Interviewer: A glycine stands out at this site on lysozyme, set in a helix with no side chain to cover its backbone. Here are the target and the minibinder facing it.

Target sequence: MIKESLLAFIIGLEGFSSCAYLDVSQYSNGFGTKAANRWECISKTEAKSRMVKHLQEDSKHVLSLHPHATQNEHDALVSFCYNAGREGCAKTVKLVAQGKKDAAAWVMKNKINKGTKAEAGHRKRRTLEIALLNKKEEKKNFTCIYQEYS

Starting binder sequence: MPPPSEVERLGADAFILFFAGELTYDEYERLMDRLERIAEREGRRVSDAFEAQRAFARADRDGRLDDDLKREAAAAVSPEQRRALLRLLRE

A model of the two together, with the target as the first chain:
Amino acid sequence: MIKESLLAFIIGLEGFSSCAYLDVSQYSNGFGTKAANRWECISKTEAKSRMVKHLQEDSKHVLSLHPHATQNEHDALVSFCYNAGREGCAKTVKLVAQGKKDAAAWVMKNKINKGTKAEAGHRKRRTLEIALLNKKEEKKNFTCIYQEYS
Amino acid sequence: MPPPSEVERLGADAFILFFAGELTYDEYERLMDRLERIAEREGRRVSDAFEAQRAFARADRDGRLDDDLKREAAAAVSPEQRRALLRLLRE
Repeated sequence: MIKESLLAFIIGLEGFSSCAYLDVSQYSNGFGTKAANRWECISKTEAKSRMVKHLQEDSKHVLSLHPHATQNEHDALVSFCYNAGREGCAKTVKLVAQGKKDAAAWVMKNKINKGTKAEAGHRKRRTLEIALLNKKEEKKNFTCIYQEYS
Repeated sequence: MPPPSEVERLGADAFILFFAGELTYDEYERLMDRLERIAEREGRRVSDAFEAQRAFARADRDGRLDDDLKREAAAAVSPEQRRALLRLLRE
């Protein structure tokens, strides 16, 4: 369900912090999950465990609203839900399920914490997520797929 | 969180240009290799985000988008950062 490429995409967007930092409205650490308190420090192993658990819940949420999502649609929406929250991403997921990717992208562009120090970074993140959402399905080389499973 | 280093900023912007199709995979990889060498000479390692984006690019080398999304993605990278990456690509 959660592919290694999605993990790489999320880690690339979130980065790593062992110890908690103030992240808009909560303390976060690891790869962008909620810290237990403002002093918590965690290992990369624990951070990955928290990230995967959160992504599994986000994937269930995405698939409950868009059961026939392509892999690119699923991964882009899961990344967006991971950052924007499951309530915050529900409208976008439903729009994609209806085939309304332009409307979905417009909603995503407005979820950038406008007017804060985080705006520029969120804008770049949404750009990458929208690009992934609209990416054509990659032509799969049978040899490459076989090596991945070997 | 401390602000990202110059290497981290350039690496993130290189990934955006790659994903937008402005950089080929080979150009992107040369930039990331050179950025990694810069960090090493300063006695530092590249971040987890840097390594993860590089791994993603290796798994998905096409980076093809439609023209509207290419323009929007490329606009997220400032002209100064774009020029810095191009200079670094040429040495």

What lies against that glycine, and how do we know?

Designer: The target's G12 meets A49 and Q53 of the binder's third helix. All the structures and binding changes here are computed from modelled interfaces, and none is measured. Each candidate is built on the reference, the best design so far, and compared with it.

Interviewer: Take F15->I, in the binder's first helix, where the phenylalanine rests against the target's L128.

Designer: That is predicted to impair binding severely, so the starting design remains the reference. The candidate has no reliable placement on the target. Isoleucine is hydrophobic too, but it is shorter and branches near the backbone, so it probably cannot replace the ring's broad surface.

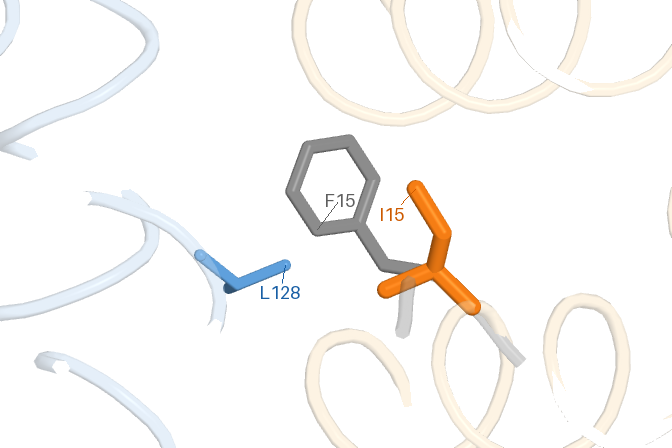
F15->I beside the target's L128, with the old side chain gray, the new one orange and target residues blue. Each close-up shows one of several predicted models, with close polar atoms joined by dashes; the text goes by what most predictions agree on, which may be fewer bonds.

Interviewer: What about A52->S? This third-helix alanine nestles against the target's A8 and I11.

Designer: A large reduction in affinity is expected, and the alanine stays. Again the binding arrangement is uncertain. Serine adds only a hydroxyl, but burying one against nonpolar residues can be costly if it finds no hydrogen-bond partner.

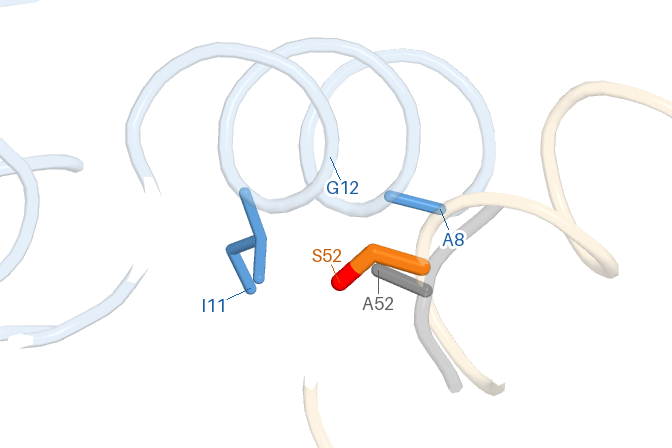
A52->S, overlaid on the reference pose, with the target's A8, I11 and G12.

Interviewer: In the fourth helix, A73 only grazes the target's T127. How does A73->L fare?

Designer: It is predicted to improve binding, and this candidate becomes the reference. The leucine reaches both T127 and L128, plausibly filling space that alanine leaves open. Elsewhere, the binder's R64 gains a backbone-to-backbone hydrogen bond with the target's K136, so the benefit may not be entirely local.

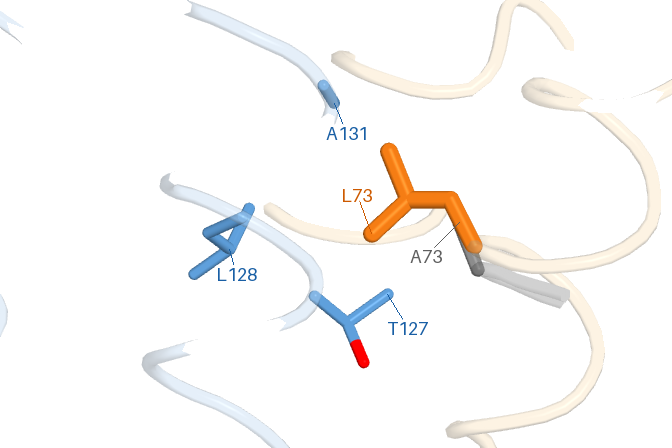
A73->L with the target's T127, L128 and A131.

Interviewer: A55, in the third helix, has no consistent contact with the target. What does A55->E do?

Designer: The substitution is expected to reduce affinity and is left behind. The glutamate does touch the target's A8, but a methyl group offers its charge nothing. It may give up contact with water without gaining a partner.

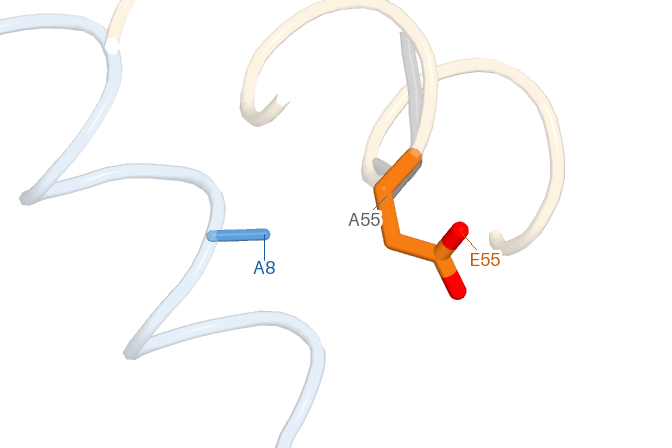
A55->E near the target's A8.

Interviewer: And A52->H, at the alanine lying against the target's A8 and I11?

Designer: Here the prediction is sharply impaired binding, so the reference holds. No trustworthy pose emerges. A bulky, polar ring is probably too much for a spot where the helices approach so closely.

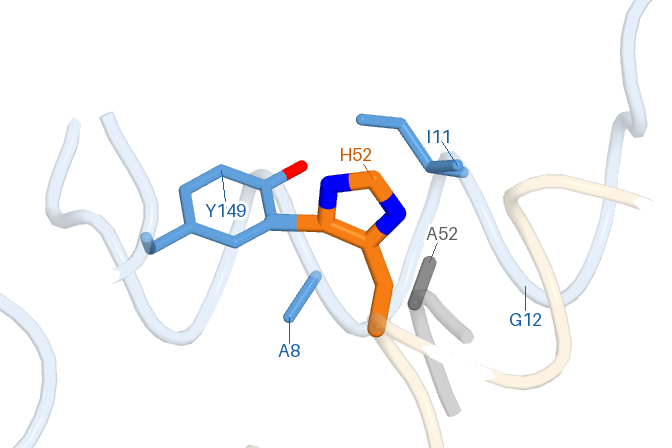
A52->H with the target's A8, I11, G12 and Y149.

Interviewer: How does A52->T fare against those same target residues?

Designer: It too is expected to reduce affinity greatly, with no dependable pose, and is dropped. Serine, histidine and threonine are all larger and more polar than alanine. That suggests a tight, nonpolar spot, though these candidates cannot separate size from polarity.

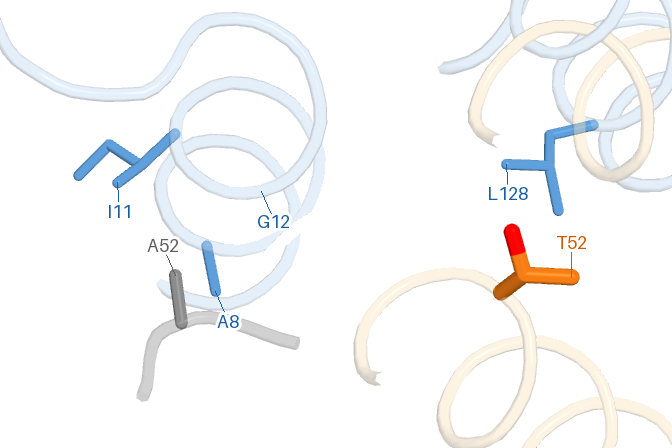
A52->T, overlaid on the reference pose, with the target's A8, I11, G12 and L128.

Interviewer: L69, in the fourth helix, leans on the target's N134. What happens with L69->S?

Designer: Binding is predicted to improve, and the serine joins L73 in a new reference. It touches the target's A131 instead of N134, and L73 now reaches A131 as well. Perhaps the smaller side chain lets this helix settle closer, while sparing polar N134 a greasy neighbour.

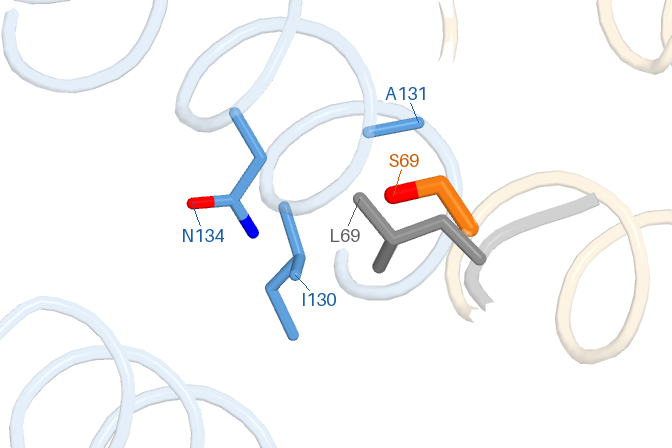
L69->S with the target's I130, A131 and N134.

Interviewer: The third helix's D60 forms a salt bridge with the target's K135. What about D60->E?

Designer: Expected affinity is about the same, so D60 stays. Glutamate makes the same bridge, and the flexible lysine can presumably accommodate either length of acid.

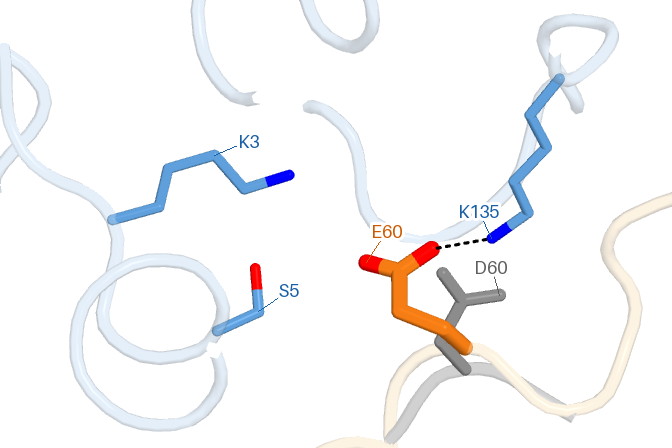
D60->E with the target's K3, S5 and K135.

Interviewer: Its neighbour A59 makes no lasting contact with the target. How does A59->R compare?

Designer: Predicted binding hardly changes, and the reference is kept. The arginine reaches the target's E4 and S5, while the binder's D48 adds a close contact with the target's K44. No salt bridge to E4 appears, though, and a long, mobile side chain may gain little just by touching.

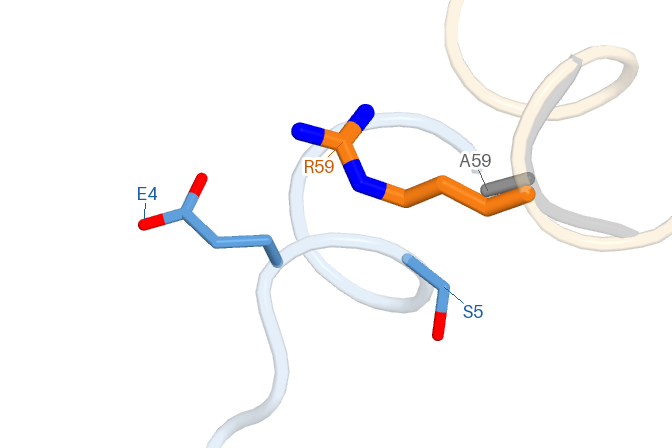
A59->R with the target's E4 and S5.

Interviewer: A76, in the fourth helix, just brushes the target's K124. What comes of A76->L?

Designer: It is expected to leave affinity roughly level and is not adopted. The leucine lies against K124 and T127. However, the binder's F15 and I16 lose touch with the target's L128, and Q53 loses its hydrogen bond to the G12 backbone. The gains and losses seem to cancel.

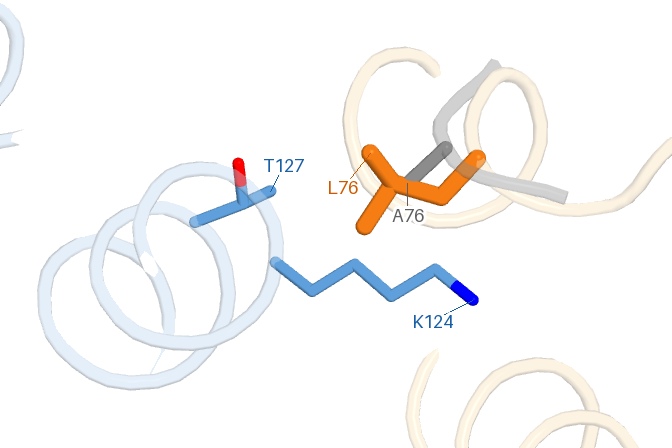
A76->L with the target's K124 and T127.

Interviewer: At the binder's N-terminus, M1 lies across the target's S17 and Y21. And M1->L?

Designer: No real change in binding is predicted, so methionine remains. Leucine keeps the Y21 contact and gives up S17, which suggests that either hydrophobic side chain serves at this edge.

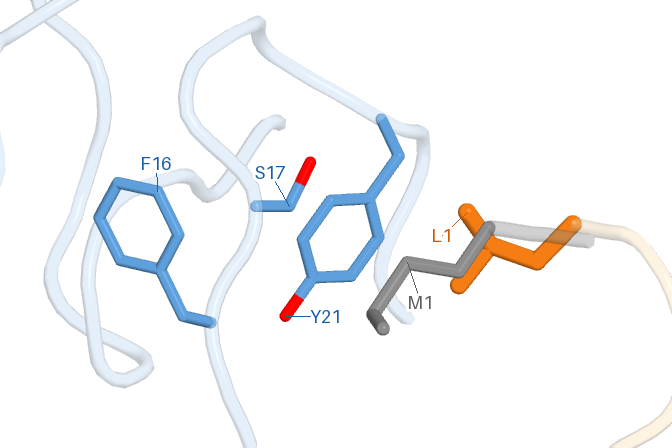
M1->L with the target's F16, S17 and Y21.

Interviewer: Q53 sits against the target's G12 and hydrogen-bonds to its backbone. What does Q53->N do?

Designer: Affinity is expected to stay much as it is, and Q53 is retained. The shorter asparagine scarcely reaches G12 and lacks the hydrogen bond. The binder's M1 also loses the target's S17, and I16 loses K124. The contacts don't explain the even result, but that bond appears dispensable.

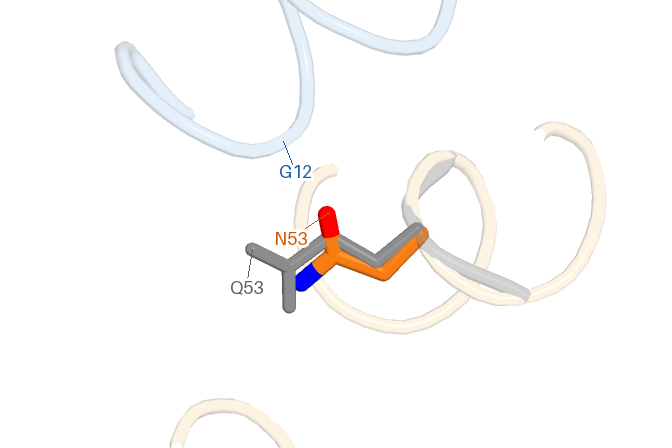
Q53->N beside the target's G12.

Interviewer: A49 also rests on that glycine. What about A49->I?

Designer: That candidate is predicted to impair binding heavily and is set aside. The binder shifts, with the isoleucine landing on the target's G15. The binder's M1, F19 and D48 lose their contacts with the target's S17, L128 and F16, respectively. The likely cause is crowding, since glycine lets a helix come very close and a branched side chain would push it away.

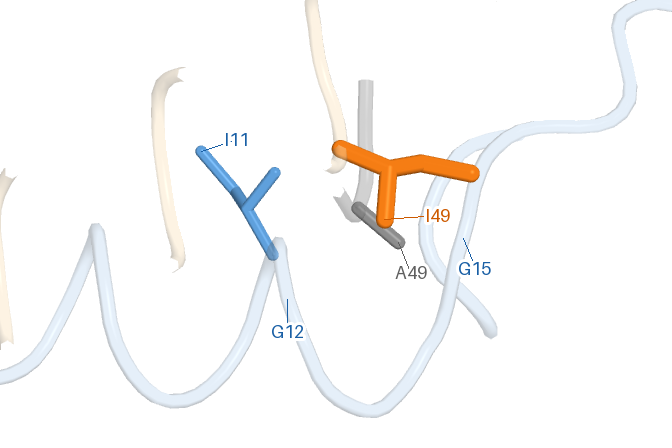
A49->I with the target's I11, G12 and G15.

Interviewer: L65, in the loop before the fourth helix, touches the target's A131 and K135. How does L65->F fare?

Designer: It is expected to enhance affinity, making this candidate the reference. Phenylalanine keeps the same partners, and its flat ring may cover the alanine and the lysine's hydrocarbon stem more fully. That is tentative, because the binder's F19 loses the target's L128 and A131, and E72 loses its salt bridge to the target's K109.

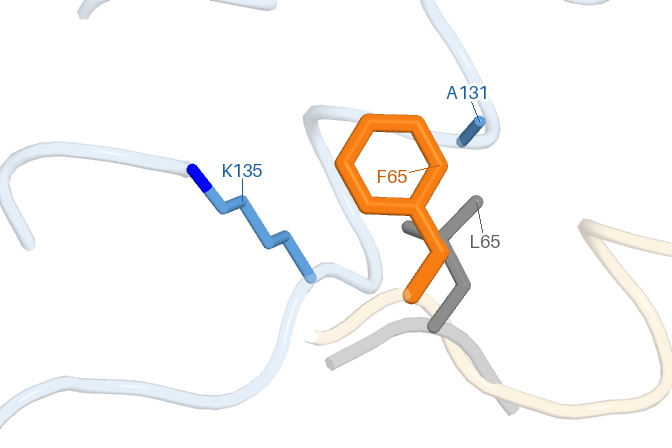
L65->F with the target's A131 and K135.

Interviewer: R34, in the second helix, has no steady partner on the target. What about R34->Q?

Designer: Binding is predicted to be essentially unchanged, and the arginine stays. Glutamine makes no steady contact either, as one might expect away from the interface.

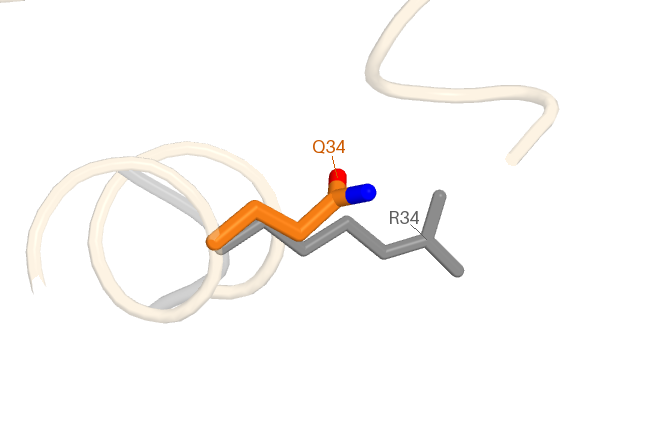
R34->Q, with no target residue near enough to be drawn.

Interviewer: Which design comes out best overall?

Designer: The one carrying L65->F/L69->S/A73->L. It is predicted to improve binding greatly over the start, and its modelled interface is a confident one.

Final binder sequence: MPPPSEVERLGADAFILFFAGELTYDEYERLMDRLERIAEREGRRVSDAFEAQRAFARADRDGRFDDDSKRELAAAVSPEQRRALLRLLRE

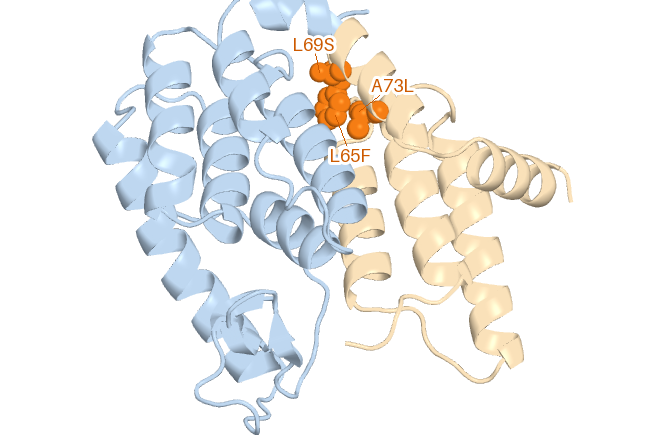
The whole final complex, with the target pale blue, the binder pale orange and the side chains that differ from the start as orange spheres.

Interviewer: So what does this target want from a binder?

Designer: The predictions favor a close fit along two target helices. Against the one bearing A8, I11 and G12, they favor alanine at binder positions 49 and 52, with F56 covering the target's S5 and F9. Against the one bearing T127, L128 and A131, they favor substantial hydrophobic side chains: aromatic rings at binder positions 15 and 65 and leucine at 73, alongside I16 and a small serine at 69.

Around that core, the binder's D13, D48, D60 and R64 pair with the target's K124, K44, K135 and E138. Only position 60 is varied among these, and either acid serves. Binder positions 1, 34, 53, 59 and 76 also tolerate their substitutions, without predicted gain.

The predictions argue against bulk at binder position 49, larger polar side chains at 52, isoleucine in place of the ring at 15, and glutamate at 55, where it faces the target's nonpolar A8.